A methionine set between a glycine and a proline marks this site on a putative blue copper protein from bacteria. The site is made of loops, and the binder is a 94-residue minibinder that meets it with helices 1 and 3.

Target sequence: MSVRTGVTTLIAVAAVFTLTSCGGESQGSTEQAPVEISVKNLAYSPNSVTVHTGQTVTWIFEDQGMPHDVVFAELGIKSDLQGSGTYSQTFDKAGTFTYTCTPHPNMTGTIIVEE

Starting binder sequence: QPFSPEERRRILRRLRELMREGLEGEEAHYRAQRGRTRKINAAVARRDPEALRLLIEEIERFVEETDLPASQRTSYEALILYARKLRRKVKAAQ

The two are predicted to dock like this:
């Protein structure tokens, strides 16, 4: 499985959400709303997200310096232990992938990747 | 061997008490871990690798001397590894 991983220093978020009320897709635009997961209060929030192949998911480590990671055992990939900053993962293959935190095994989450 | 209604109520109350005590124990554990994390972060901000060494040794001693549940031991072992990584970074920056 070809999966790209990276540690990205993510800065302040001025993510302007345009509500997609009409259900149209922009042909010729590759800009998508960022998919972000907050790592806080010993949890991943949201703990389940659905993305499409080629999309990138970013975890923001904001649990007051408590070290966490993101471990996809089925995929054989994991982030470093981080007390701050971000971790990003691009998903190129459809499937359902569960992940956990090594030091906190009750912290779990799911990424559902659709074509 | 059926339990009387009074016995069932008593058993259920005891189970709820044990669950609450377990949740309180987990919360106390994470609160203590946060306290240690705060001290580690402060030592990093001061660029004080000796303070980090002493904090790491304190946590190592605590883990060695305390009969921790497996999940709590794993959490402190991860904190130790993370603190060692931070200490190496602080030393390399000096």
């Amino acid at each position: 499985m070809s999966v790209r991983t990276g540690v990205t220093t993510l800065i302040a978020v001025a993510a302007v959400f345009t509500l997609t009320s009409c259900g149209g897709e922009s042909q010729g635009s590759t800009e998508q709303a960022p998919v972000e997961i907050s790592v806080k209060n010993l949890a991943y929030s949201p703990n389940s997200v659905t993305v499409h192949t080629g999309q990138t998911v970013t975890w923001i480590f904001e649990d007051q310096g408590m070290p966490h990671d993101v471990v996809f055992a089925e995929l054989g990939i994991k982030s470093d232990l981080q007390g701050s900053g971000t971790y990003s993962q691009t998903f190129d293959k459809a499937g359902t992938f569960t992940y956990t935190c090594t030091p906190h095994p009750n912290m779990t989450g799911t990424i559902i990747v659709e074509e | 061997q059926p339990f009387s209604p009074e016995e069932r109520r008593r058993i259920l109350r005891r189970l709820r008490e044990l669950m609450r005590e377990g949740l309180e124990g987990e919360e106390a554990h994470y609160r203590a871990q946060r306290g240690r994390t705060r001290k580690i972060n402060a030592a990093v901000a001061r660029r004080d690798p000796e303070a980090l060494r002493l904090l790491i040794e304190e946590i190592e001693r605590f883990v060695e001397e305390t009969d921790l549940p497996a999940s709590q031991r794993t959490s402190y072992e991860a904190l130790i590894l993370y603190a060692r990584k931070l200490r190496r970074k602080v030393k390399a920056a000096q």

All structures here are modeled, so every effect on binding is a prediction, not a measurement. Each candidate is built on the running best, initially the starting binder, and compared with it.

## Candidate 1

The edit is S to V at position 75 in helix 3, where serine hydrogen-bonds to the backbone of target P103. It is a predicted loss for binding and is dropped. The variant cannot be placed reliably on the target. Valine lacks a hydroxyl and branches close to the backbone, and either could matter.

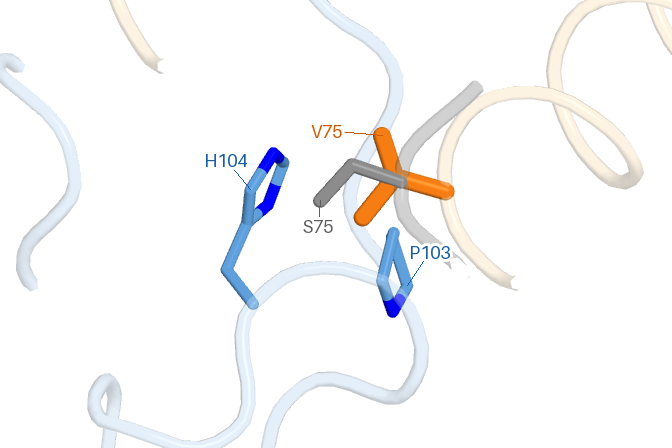
S to V at position 75, overlaid on the earlier design's pose, with the old side chain gray, the new one orange, and target P103 and H104 blue. Throughout, dashed lines are the polar contacts of just the one model drawn; some don't hold up in repeat predictions, and the text doesn't count them.

## Candidate 2

Q to V at position 33 in helix 1 comes with A to W at position 78 in helix 3. The glutamine rests against target M66, the alanine against target P103. Predicted affinity falls, and neither edit is kept. No dependable binding geometry emerges to show which is responsible.

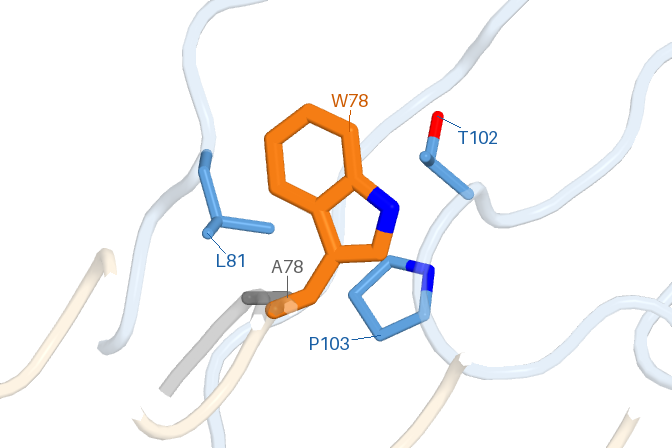
A to W at position 78, with target L81, T102 and P103.

## Candidate 3

The edits are R to P at position 34 in helix 1 and L to Y at position 79 in helix 3. The arginine forms a salt bridge with target D63, hydrogen-bonds to its backbone and touches target M66, while the leucine meets target P67. The predicted call is worse, so both are dropped. The binder's placement is uncertain; proline may distort helix 1, though tyrosine could also contribute.

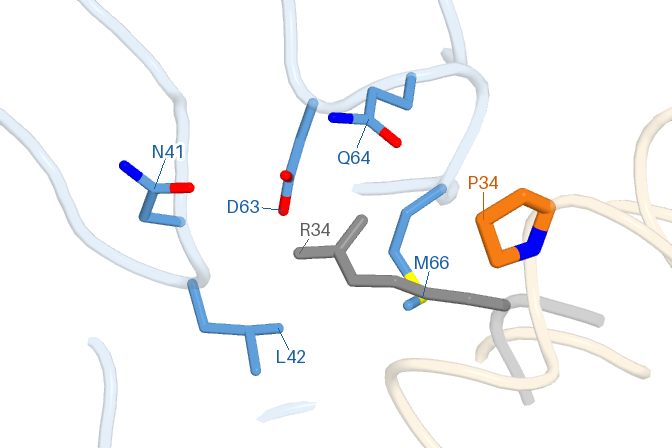
R to P at position 34, overlaid on the earlier design's pose, with target N41, L42, D63, Q64 and M66.

## Candidate 4

Q to V at position 33 now comes alone, replacing the glutamine beside target M66. It is a loss for modeled binding and is discarded. The model settles on no clear arrangement, but valine may be too short here, and it is a poorer helix former.

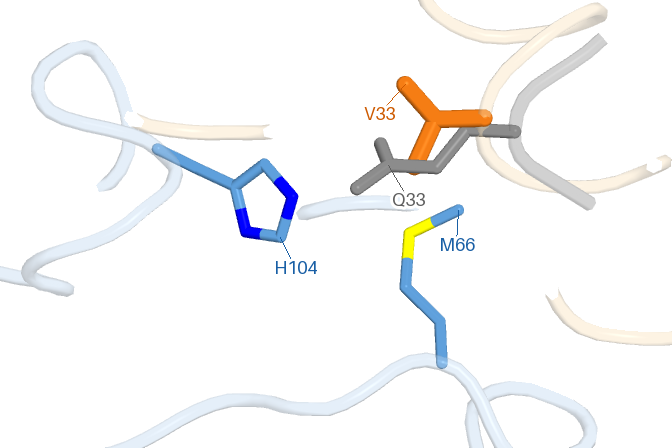
Q to V at position 33, with target M66 and H104.

## Candidate 5

Y to Q at position 30 in helix 1 accompanies A to D at position 70 in helix 3. The tyrosine lies against target L42 and H104; the alanine has no lasting target contact. Predicted affinity is about level, and the running best stands. Binder Q30 keeps only the L42 contact and binder D70 gains none, suggesting the ring is dispensable.

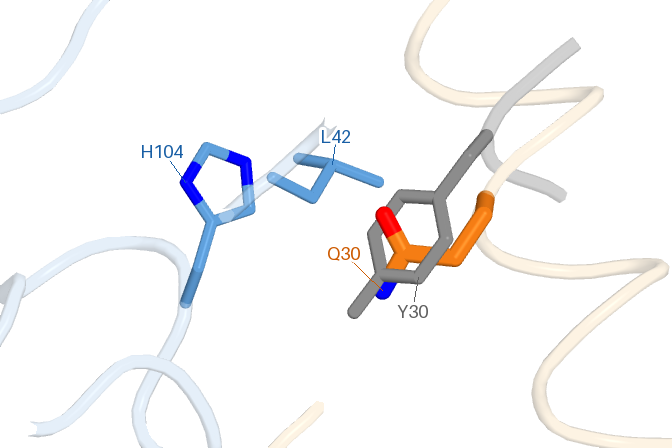
Y to Q at position 30, with target L42 and H104.

## Candidate 6

The edit is Y to F at position 82 in helix 3. The tyrosine covers target P67, Q82 and G83 and hydrogen-bonds to the G83 backbone. The predicted call is better, making this the running best. Phenylalanine keeps the packing without the bond, so the hydroxyl may cost more to remove from water than its bond repays.

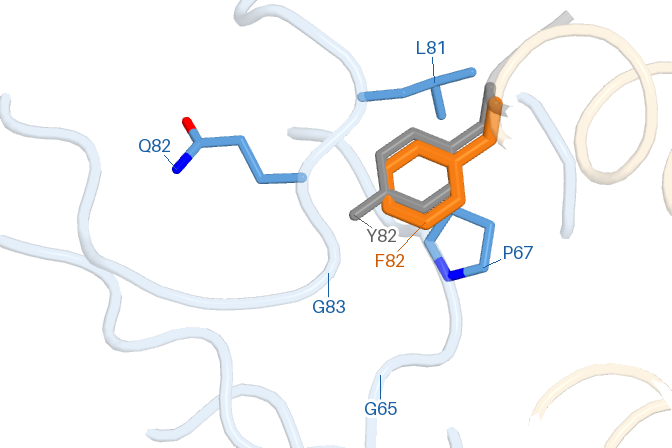
Y to F at position 82, with target G65, P67, L81, Q82 and G83.

## Candidate 7

R to E at position 9 reverses a charge in helix 1, at a residue with no consistent target contact. It is predicted to be binding-neutral and is not kept. The glutamate finds no partner either, probably because it lies too far from the site.

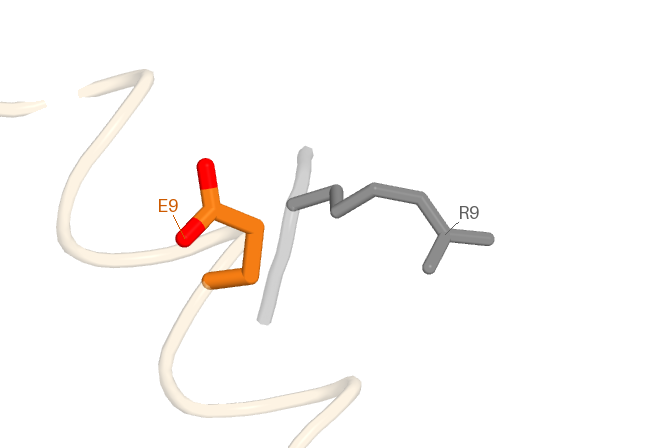
R to E at position 9, with no target residue near enough to draw.

## Candidate 8

L to I at position 79 reshapes the side chain resting on target P67. The result is a predicted affinity loss, and leucine stays. No reliable complex is obtained. Since the two are isomers, the likely issue is where the chain branches.

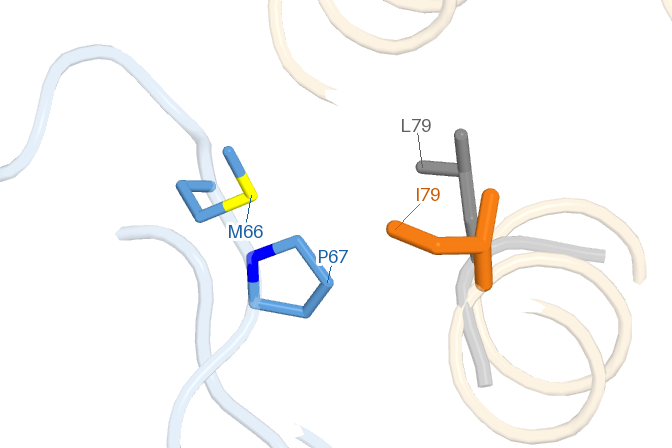
L to I at position 79, with target M66 and P67.

## Candidate 9

Q to Y at position 33 is paired with S to V at position 71 in helix 3. The glutamine contacts target M66, and the serine grazes target P103. The computed call is worse, and both are dropped. The new residues keep those contacts and binder T74 settles against target P103, so the contacts do not explain the decline.

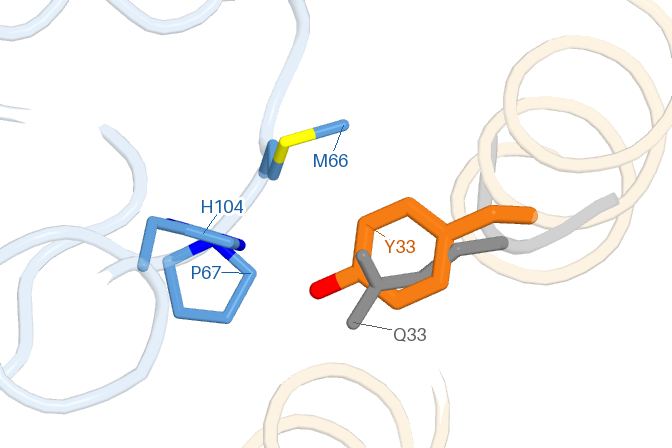
Q to Y at position 33, with target M66, P67 and H104.

## Candidate 10

R to T at position 34 replaces the arginine that pairs with target D63 and leans on target M66. This is a predicted loss for binding, so arginine stays. Threonine only brushes target Q64 and M66, and binder S75 loses its bond to target P103. Binder Y30 picks up target M66 and a bond to D63, and binder T74 meets target P103, but these apparently cannot make up for the shorter reach at 34.

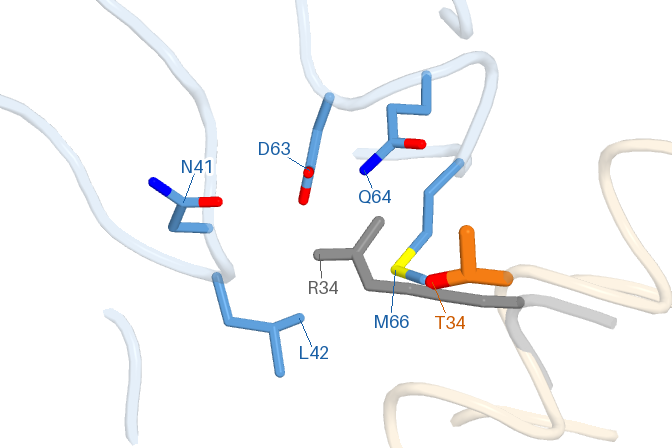
R to T at position 34, with target N41, L42, D63, Q64 and M66.

## Candidate 11

Q to E at position 33 turns the amide beside target M66 into a carboxylate. Predicted affinity rises, and this becomes the running best. Glutamate retains M66 while also touching and hydrogen-bonding to target H104, plausibly because it offers a stronger acceptor at the same length. Elsewhere, binder T37 gains contact with target M66, and binder S75 gives up its bond to target P103.

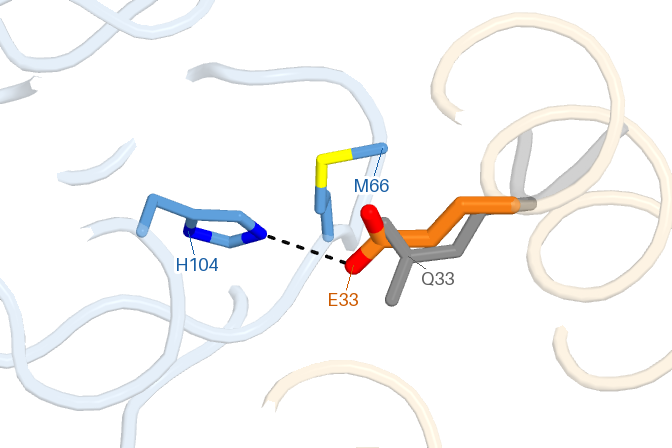
Q to E at position 33, with target M66 and H104.

## Candidate 12

T to A at position 37 in helix 1 trims a residue lying against target G65 and M66. The predicted call is far worse, and threonine stays. Alanine scarcely reaches either. Glycine has no side chain, so the binder probably has to supply the bulk that closes this gap.

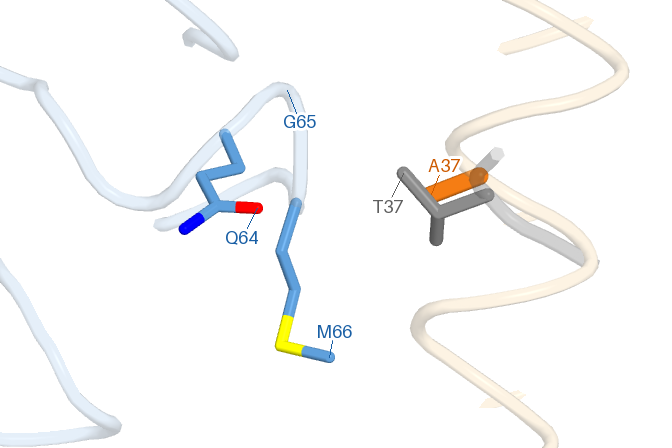
T to A at position 37, with target Q64, G65 and M66.

## Candidate 13

The edit is N to A at position 41 in helix 1, where the binder's asparagine hydrogen-bonds to the backbone of target Q64. It is a computed loss for binding and is dropped. Alanine makes no stable contact, suggesting that the bond helps hold the helix to this loop.

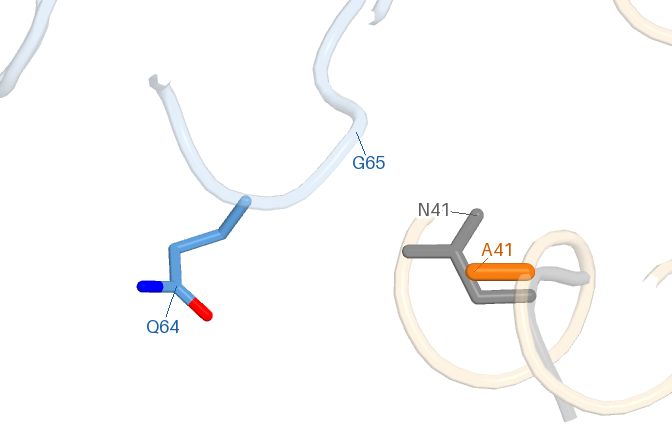
N to A at position 41, with target Q64 and G65.

## Candidate 14

Y to N at position 30 comes with R to Y at position 34. The old tyrosine touches target L42 and H104, and the arginine has its salt bridge to target D63 and contact with M66. Predicted affinity shows a large gain, and both edits enter the running best.

Binder Y34 spreads across target L42, D63, Q64 and M66, hydrogen-bonding to D63 and the L42 backbone. Binder N30 touches only target L42, and binder T37 loses target M66. A ring and hydroxyl bridging two loops could explain the gain, perhaps with the smaller N30 making room, but neither edit is tested alone.

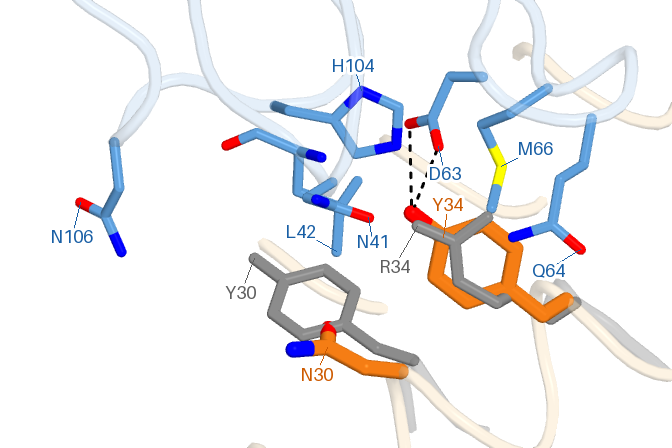
Y to N at position 30 and R to Y at position 34, with target residues including L42, D63, Q64, M66 and H104.

## Candidate 15

T to I at position 74 in helix 3 alters a residue that skims target T102 and P103. It is binding-neutral in the model and is not kept. Isoleucine sits more fully against P103, but that contact seems to add little.

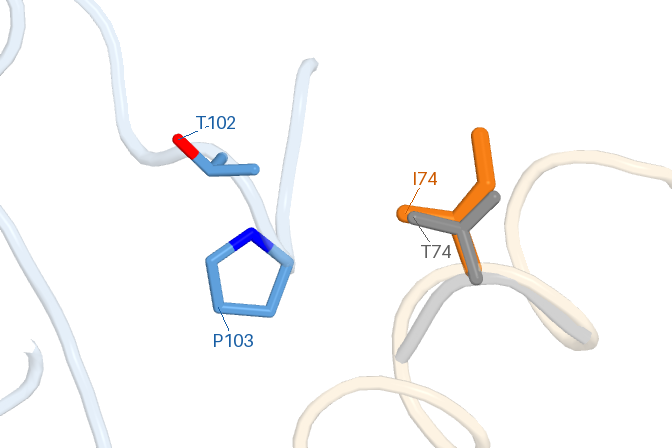
T to I at position 74, with target T102 and P103.

## Candidate 16

L to E at position 81 in the binder's helix 3 replaces a leucine with no persistent target contact. Predicted affinity is near parity, leaving the running best unchanged. Glutamate is likewise unengaged, and although binder S75 regains its bond to target P103, that appears to count for little.

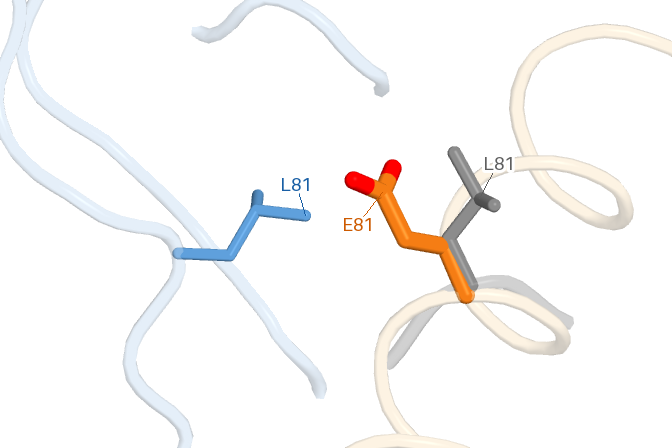
L to E at binder position 81, with the target's own L81.

## Candidate 17

The edits are E to N at position 33 and F to Y at position 82. The glutamate contacts target M66 and H104 and bonds to the latter; the phenylalanine covers target P67, L81, Q82 and G83. The predicted call is far worse, and both are dropped. Asparagine keeps M66 but loses H104, probably for lack of length, while tyrosine keeps the packing and restores the G83 backbone bond. Earlier candidates suggest both edits cost something, in unknown shares.

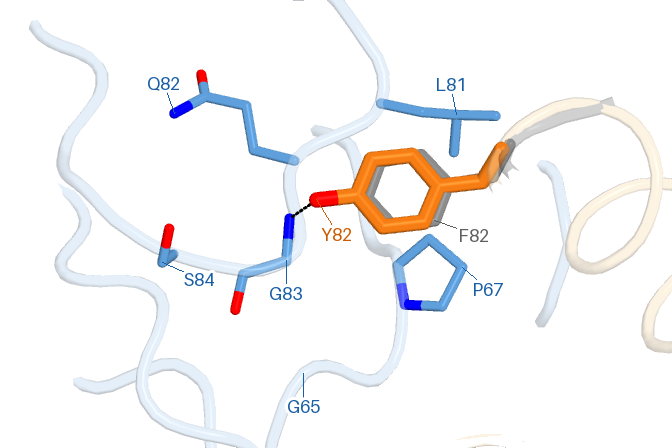
F to Y at position 82, with target G65, P67, L81, Q82, G83 and S84.

## Candidate 18

N to V at position 30 puts a nonpolar side chain where asparagine touches target L42. It is predicted to be binding-neutral, so asparagine stays. Valine makes the same contact, which apparently does not depend on polarity.

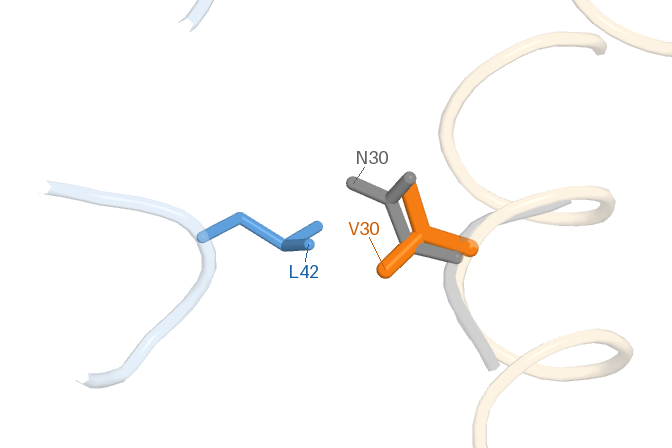
N to V at position 30, with target L42.

## Candidate 19

Y to W at position 34 enlarges the ring that spans target L42, D63, Q64 and M66, where tyrosine bonds to D63 and the L42 backbone. Predicted affinity drops sharply, and tyrosine stays. Tryptophan still touches D63, Q64 and M66 but loses L42 and both bonds, while binder T37 comes off target G65. Tyrosine's shape and hydroxyl likely matter more than aromatic area.

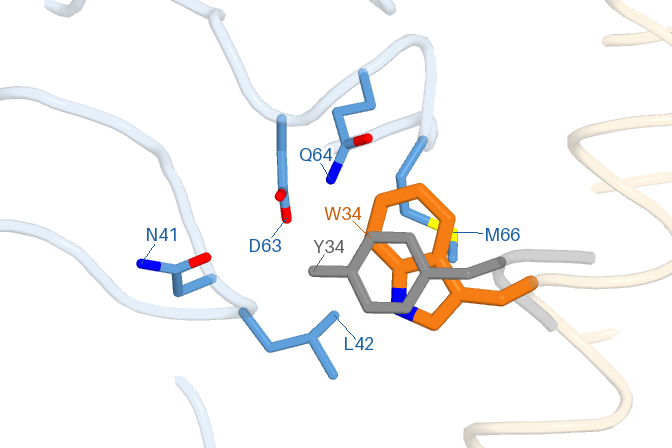
Y to W at position 34, with target N41, L42, D63, Q64 and M66.

## What the target wants

The overall best is candidate 14, predicted to bind far better than the start. It carries Y to N at position 30, Q to E at position 33, R to Y at position 34 and Y to F at position 82.

Final binder sequence: QPFSPEERRRILRRLRELMREGLEGEEAHNRAEYGRTRKINAAVARRDPEALRLLIEEIERFVEETDLPASQRTSYEALILFARKLRRKVKAAQ

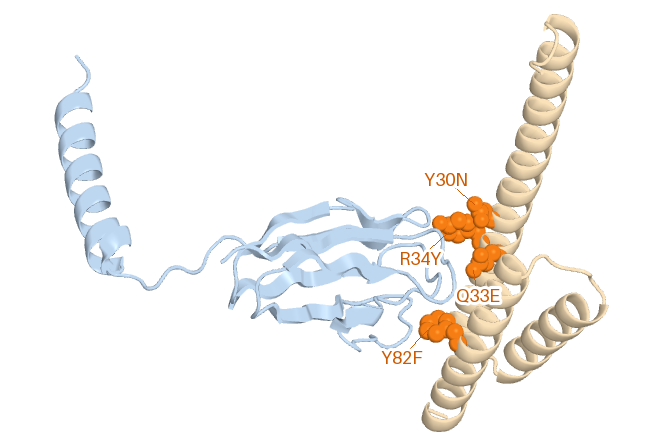
The whole final complex, with the target pale blue, the binder pale orange and side chains that differ from the start as orange spheres.

In this confidently modeled interface, helix 1 supplies the hydrogen bonds. The predictions favor glutamate at 33 to reach target H104, tyrosine at 34 to link target L42 and D63, threonine at 37 against target G65, and asparagine at 41 for the target Q64 backbone. On helix 3 they favor nonpolar packing: leucine at 79 on target P67, and phenylalanine at 82 across target P67 and L81 through G83. Alanine at 78 remains against target P103, though it is never varied alone.

Position 30 accepts asparagine or valine alongside binder Y34, and the edits tried at 9, 70, 74 and 81 make little predicted difference. The predictions disfavor valine at 33 or 75, threonine or tryptophan at 34, alanine at 37 or 41, isoleucine at 79 and a ring hydroxyl at 82.